# Stepwise mutation of a minibinder against an eL8/eL30/eS12/Gadd45 domain protein

The target is a ribosomal protein eL8/eL30/eS12/Gadd45 domain-containing protein.

Target sequence: MSDLNKLIKAKVKEGKVIMGYGEVLKLLKTQKLKKVVYANNLPADKIKMIEHNSKISKTDIEEYQGNGMDLGLVCGKPFSVGVIAIKGSEK

Starting binder: NELEEIDFSDEKTARLFKEFIRENNLEPLLADVDDLPEEERQELYRNITRAFKKWLEEQEKKQQ

Structure prediction before any mutation:
């Protein structure tokens, strides 16, 4: 229903979604991303790390209104996903 | 491989998948996939999807 779900589904079909806390954090340290989305049950220390690096890279960040299983399923994956990155923020 | 044809983002499919996971006590298996190497994560994806398709077929037969 939400605009966020529509964006995620569209970008997954385009092959522009990166999944996983470690991979997303690595990318944030080297580039600006269109958006980072994290599950509402992501541990607080991981949230702080993602927020910190998103602020430095000037990347939009948003909490998903669902847990890791919900986020994984909206991404079309049958497993829990704590963090995703959406590419395509290039001017 | 037909395993990649399941649209987990579909609302009905996602609900059924959650039921499948809960009914089979599979939550611990899926709790920490972020640390898996890519090859192992793909293998898990294939295996769990195959099991889910079998479970779906069984649910449909029960409704006949």
């Amino acid at each position: 229903m939400s605009d966020l779900n529509k964006l995620i589904k569209a970008k997954v079909k385009e092959g522009k979604v990166i999944m996983g806390y470690g991979e997303v954090l690595k990318l944030l340290k080297t580039q600006k991303l269109k958006k980072v989305v994290y599950a509402n049950n992501l541990p607080a220390d991981k949230i702080k790390m993602i927020e910190h690096n998103s602020k430095i890279s000037k990347t939009d960040i948003e909490e998903y209104q669902g847990n890791g299983m919900d986020l994984g399923l909206v991404c079309g994956k049958p497993f829990s996903v704590g963090v995703i990155a959406i590419k395509g923020s290039e001017k | 491989n037909e395993l990649e044809e399941i649209d987990f983002s579909d609302e009905k499919t996602a609900r059924l998948f959650k039921e499948f996971i809960r009914e089979n006590n599979l939550e611990p298996l899926l709790a920490d996939v972020d640390d898996l190497p890519e090859e192992e994560r793909q293998e898990l994806y294939r295996n769990i999807t195959r099991a889910f398709k079998k479970w779906l077929e069984e649910q449909e037969k029960k409704q006949q």

All structures and binding outcomes here are computed predictions, and none comes from an experiment.

## Step 1: S9P

Binder S9, in a loop, touches target K9 and V74, makes a backbone hydrogen bond to K9, and pairs backbone to backbone with L73. In the S9P variant, predicted binding is far weaker than in the parent, here the starting design.

No reliable pose emerges. Proline lacks an amide hydrogen and restricts the backbone, so it probably disrupts the loop's hydrogen bonding. S9 stays.

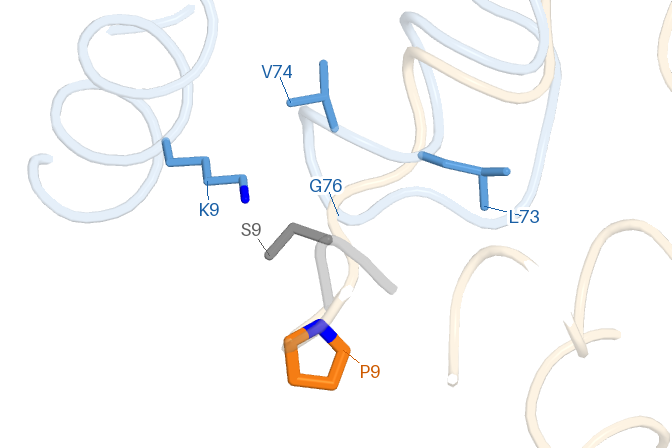
S9P laid onto the parent's pose near target K9, L73 and V74, with the old side chain gray, the new one orange and target residues blue. Dashes in these pictures mark polar contacts in a single prediction; the discussion ignores those that don't recur across predictions.

## Step 2: F8Y

In the same loop, binder F8 rests against target L73, G76, K77 and P78. Incorporating F8Y is expected to boost affinity greatly.

Y8 keeps L73, G76 and P78 but leaves K77. Elsewhere, binder L30 gains a backbone hydrogen bond with target S80, and binder F17 loses target M69. Tyrosine preserves the flat ring and adds a polar tip that may suit a partly exposed site, though the contacts do not explain so large a gain. This variant becomes the parent.

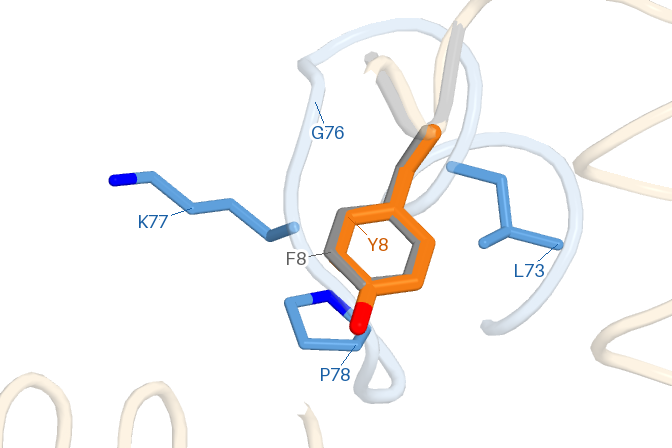
F8Y beside target L73, G76, K77 and P78.

## Step 3: F17W

Binder F17, on helix 1, lies against target L73 and P78. With the parent as the baseline, F17W sharply lowers predicted affinity.

The complex cannot be modelled with confidence. The larger indole ring may not fit between the helix and this hydrophobic patch. F17 is retained.

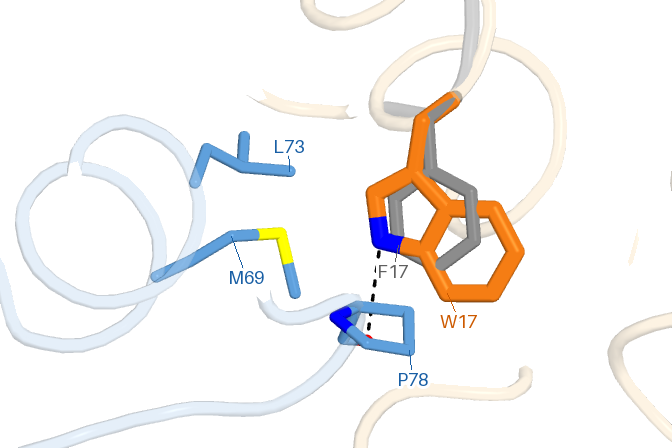
F17W near target M69, L73 and P78.

## Step 4: Y8V

Binder Y8 covers target L73, G76 and P78. In the Y8V variant, the modelled interaction is much weaker than in the parent.

There is no dependable pose. Short, branched valine probably cannot span the surface that either aromatic ring covers, and Y8 remains.

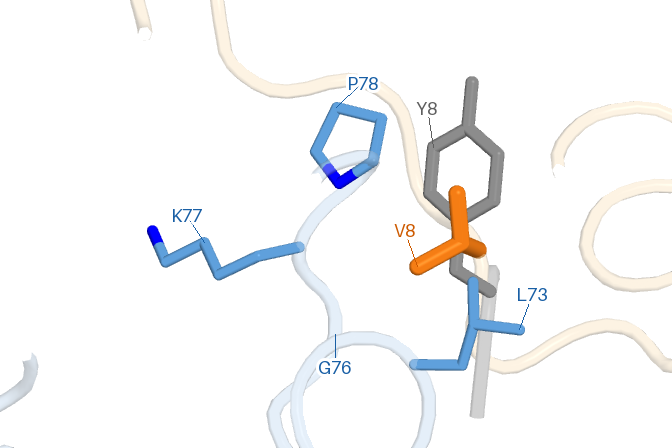
Y8V near target L73, G76, K77 and P78.

## Step 5: D35E

Binder D35, in the loop after helix 2, has no consistent contact with the target. Incorporating D35E is predicted to leave affinity about the same.

E35 only grazes target K46. The charge is conserved, and the extra reach apparently finds no firm partner. The parent is unchanged.

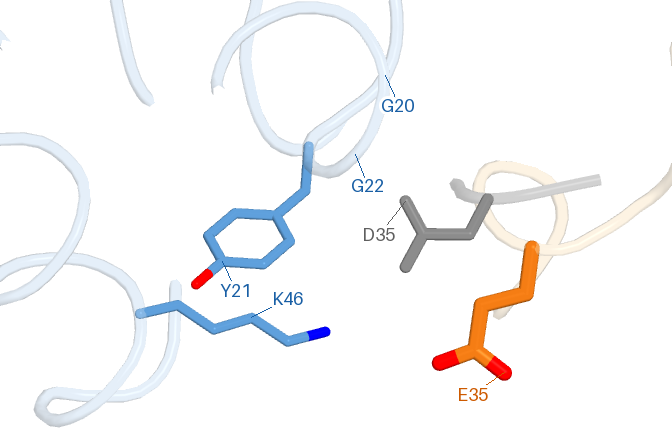
D35E near target G20, Y21, G22 and K46.

## Step 6: V33S

Binder V33, also in that loop, leans on target F79. Relative to the parent, V33S lowers computed affinity.

S33 still touches F79 and hydrogen-bonds to the target's S80 backbone, but binder L30 loses its own bond to S80. Serine likely offers the aromatic ring a poorer surface than valine does, and the new bond does not compensate. V33 stays.

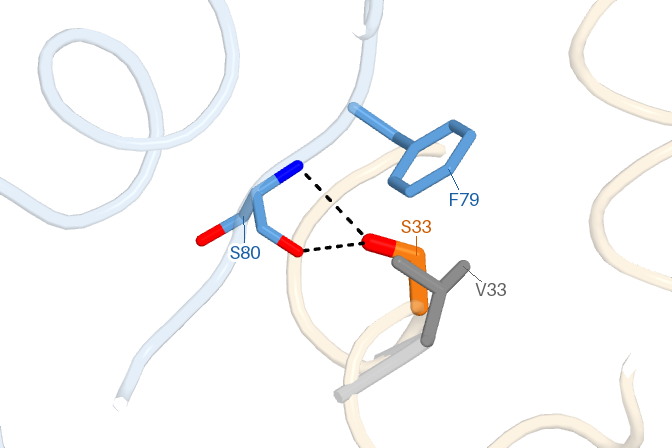
V33S beside target F79 and S80.

## Step 7: F17M

Binder F17 meets target L73 and P78. In the F17M variant, predicted binding is about as strong as in the parent.

M17 touches the same residues, and binder D34 picks up target G20. Since flexible methionine is tolerated and tryptophan is not, the site seems to need a hydrophobic side chain of limited bulk, aromatic or otherwise. The parent keeps F17.

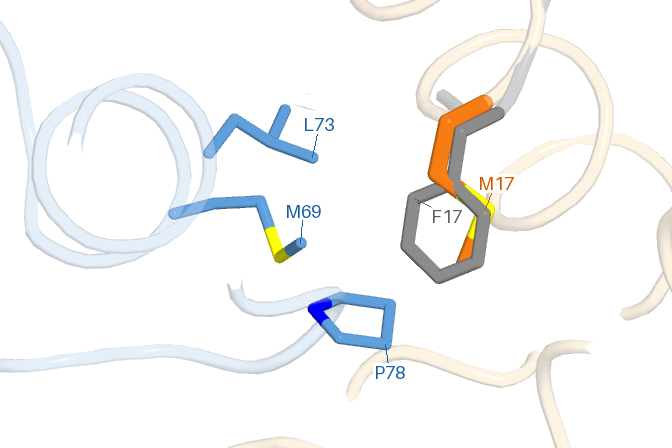
F17M near target M69, L73 and P78.

## Step 8: Y8L+D34N+Y45I

Binder Y8 sits on target L73, G76 and P78, while D34 hydrogen-bonds to the backbone of target Y21. Binder Y45, on helix 3, touches target K77 and P78. Incorporating Y8L+D34N+Y45I is expected to reduce affinity severely.

No trustworthy pose is found. Losing the ring at position 8 is a plausible cause, given Y8V, but the effects cannot be separated. None of these mutations is kept.

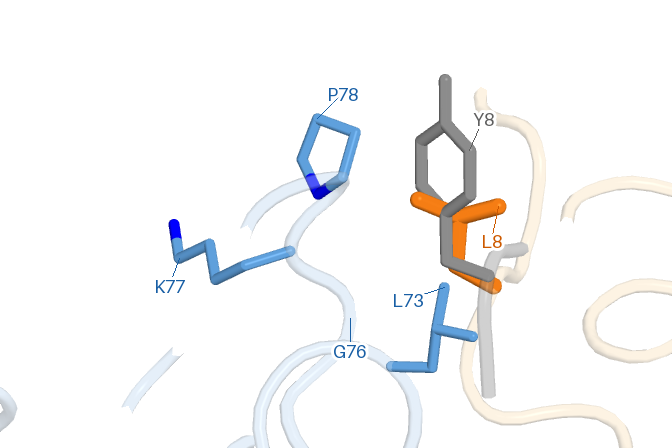
Y8L near target L73, G76, K77 and P78.

## Step 9: Y8D+D34S+Y45L

Again, binder Y8 starts on target L73, G76 and P78, D34 on the Y21 backbone, and Y45 on K77 and P78. Against the parent, Y8D+D34S+Y45L lowers predicted affinity by a wide margin.

The binder's placement is uncertain. Aspartate at position 8 would bring a charge to a largely nonpolar surface, although the other mutations may contribute. The parent stands.

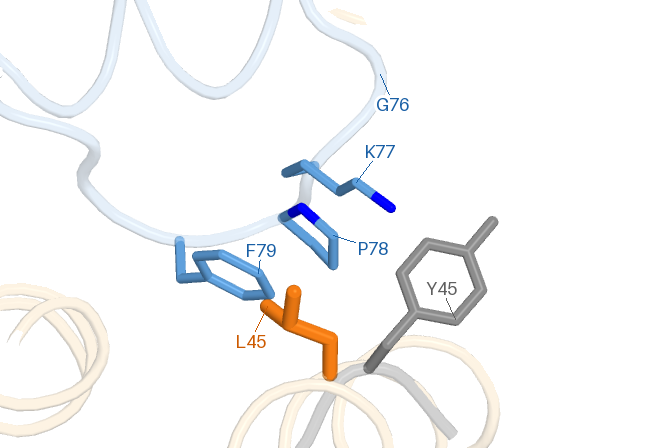
Y45L laid onto the parent's pose near target G76, K77, P78 and F79.

## Step 10: S9D

Binder S9 contacts target K9 and V74, with backbone hydrogen bonds to K9 and L73. In the S9D variant, computed binding is far weaker than in the parent.

D9 holds on to K9 and V74 but loses the bond to L73, and binder L30 loses its bond to target S80. No salt bridge appears despite the nearby lysine. Together with S9P, this suggests that close backbone pairing matters here and that serine accommodates it. S9 is retained.

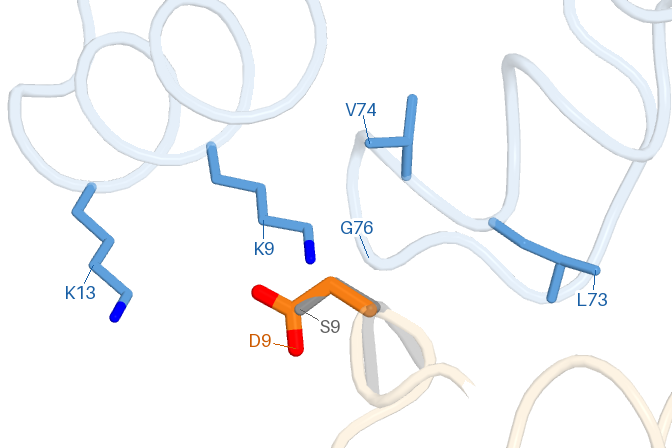
S9D near target K9, K13, L73 and V74.

## Step 11: I48M

Binder I48, on helix 3, touches target P78. Incorporating I48M is predicted to boost affinity.

M48 also touches P78. Binder Y8 regains target K77, and binder F17 and K18 reach target M69. Unbranched methionine may let the binder settle more closely around the proline. The bond from binder L30 to target S80 disappears, so it is apparently dispensable. This variant is the new parent.

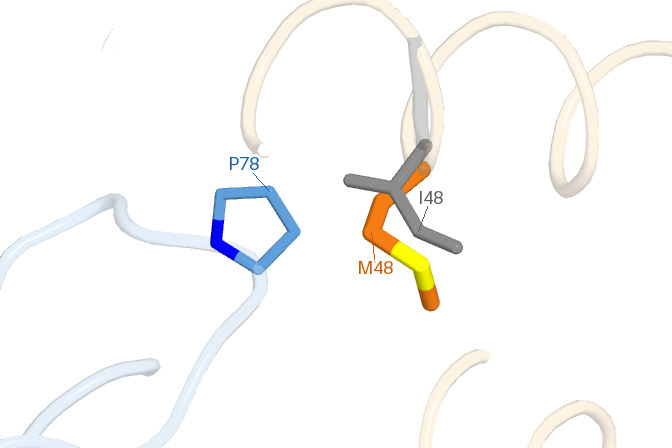
I48M beside target P78.

## Step 12: Y45A

Binder Y45 now contacts just target P78. With the parent as the baseline, Y45A keeps predicted affinity roughly level.

A45 touches P78 and F79. Binder D35 trades its hydrogen bonds to the target's Y21 and G22 backbone for a salt bridge with K46, and binder V33 leaves target S80. The ring at position 45 thus seems to add little, unlike the one at position 8. With no gain, Y45 stays.

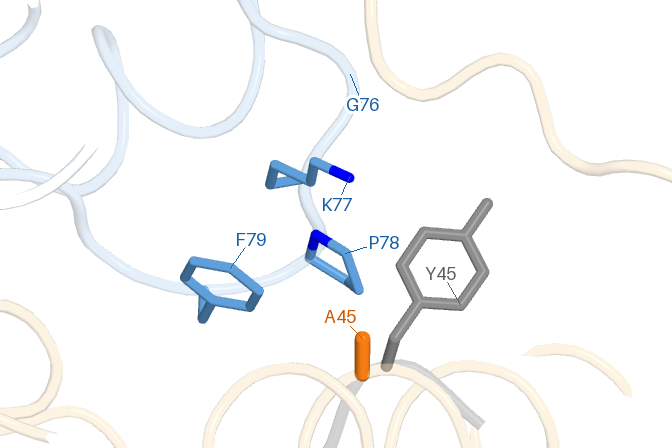
Y45A near target G76, K77, P78 and F79.

## Step 13: F17Q+V33A+R41V

Binder F17 touches target M69, L73 and P78, and V33 touches F79 and S80. Binder R41, on helix 3, lies against target F79 and hydrogen-bonds to the M19 backbone. In the F17Q+V33A+R41V variant, predicted binding is much weaker than in the parent.

No convincing pose remains. Glutamine makes a hydrophobic contact polar, alanine offers less surface, and valine cannot replace arginine's side-chain hydrogen bonding. Any of these could be responsible, and all are discarded.

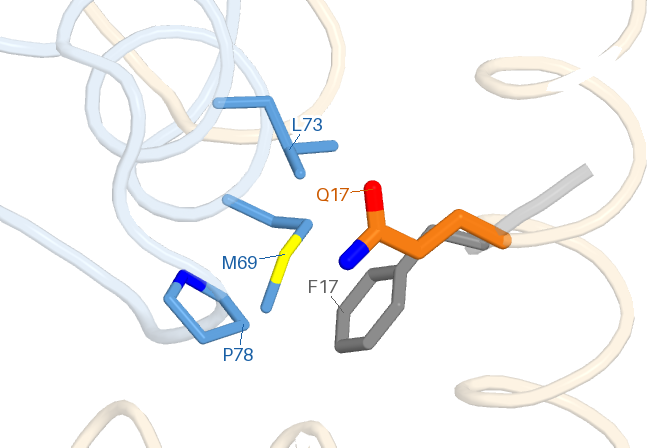
F17Q laid onto the parent's pose near target M69, L73 and P78.

## Step 14: D34E

In this parent, binder D34 touches target G20 and G82 and hydrogen-bonds to the backbone of Y21 and G82. Incorporating D34E is expected to reduce affinity.

E34 keeps these contacts, packs against Y21 and adds a hydrogen bond to the V83 backbone, while binder V33 loses target S80. The contacts do not explain the decline, though the longer side chain may strain the loop or cost more to immobilize. D34 remains.

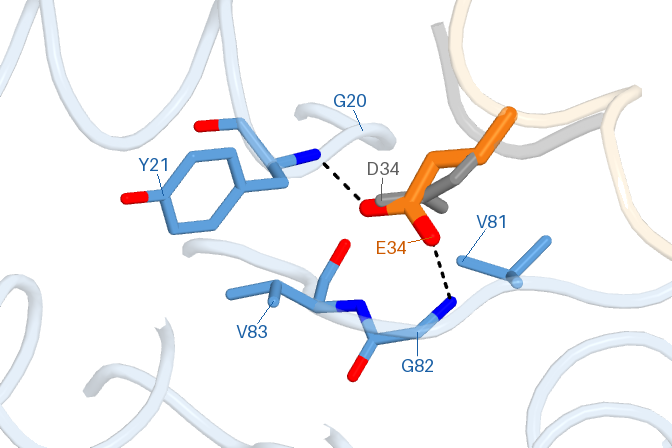
D34E among target G20, Y21, V81, G82 and V83.

## Step 15: D32Y+V33S+L44V

Binder D32, in the loop, makes no lasting target contact. Binder V33 touches target F79 and S80, and L44, on helix 3, also meets F79. Compared with the parent, D32Y+V33S+L44V lowers modelled affinity.

Y32 finds no stable partner. S33 and V44 both still touch F79, and S33 again bonds to the S80 backbone. Binder D35 gains a salt bridge with target K46, while binder F17 loses target M69. Thinner hydrophobic cover on F79 is a likely reason, consistent with V33S alone in step 6. The parent is kept.

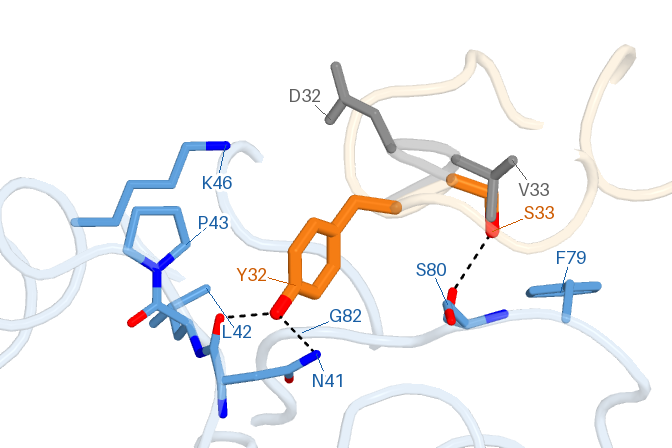
V33S and D32Y, with target residues including N41, K46, F79 and S80.

## Step 16: N1S+D35E+L44F

Binder N1 has no persistent target contact, D35 hydrogen-bonds to the backbone of target Y21 and G22, and L44 touches target F79. In the N1S+D35E+L44F variant, predicted binding is stronger than in the parent.

S1 stays out of the interface. E35 keeps the hydrogen bonds and also packs against G20 and Y21, while F44 meets F79. Binder L30 recovers its bond to target S80, whereas binder Y8, F17 and V33 lose target K77, M69 and S80, respectively. Aromatic packing by F44 could help, and so could the reach of E35, although D35E was neutral in an earlier parent. No single mutation can be credited, and all are carried forward.

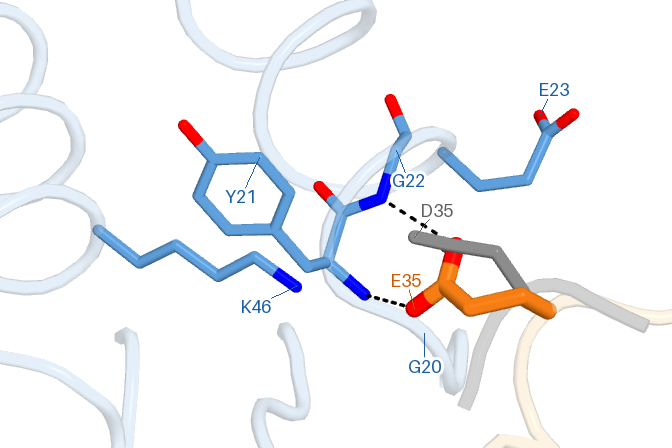
D35E near target G20, Y21, G22, E23 and K46.

## The resulting design

The best design carries N1S+F8Y+D35E+L44F+I48M. It has a confidently modelled interface and is predicted to bind far better than the starting binder.

Final binder: SELEEIDYSDEKTARLFKEFIRENNLEPLLADVDELPEEERQEFYRNMTRAFKKWLEEQEKKQQ

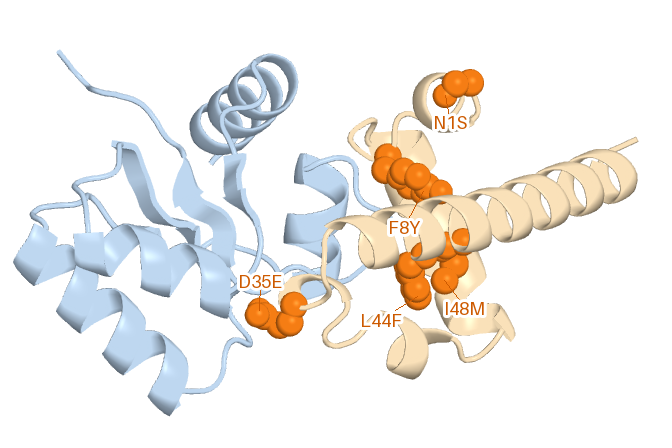
The final complex, with the target pale blue, the binder pale orange and side chains that differ from the start shown as orange spheres.

## What this target wants

The predictions favor hydrophobic cover over target M69, L73, P78 and F79. Around L73 and P78, they prefer an aromatic ring at binder position 8, especially tyrosine, with phenylalanine or methionine at 17 and methionine at 48. Position 45 tolerates alanine. Around F79, they favor valine at 33, and the best design has phenylalanine at 44, although that mutation is never tested alone.

The modelled polar contacts go largely to the target's backbone: binder S9 pairs with L73, L30 with S80, D34 with G82, E35 with Y21 and G22, and R41 with M19. Binder K18 adds a salt bridge to target D70.

The predictions disfavor proline or aspartate at binder position 9, valine at 8, tryptophan at 17, serine at 33 and glutamate at 34. As the last two show, a new hydrogen bond does not by itself improve predicted affinity.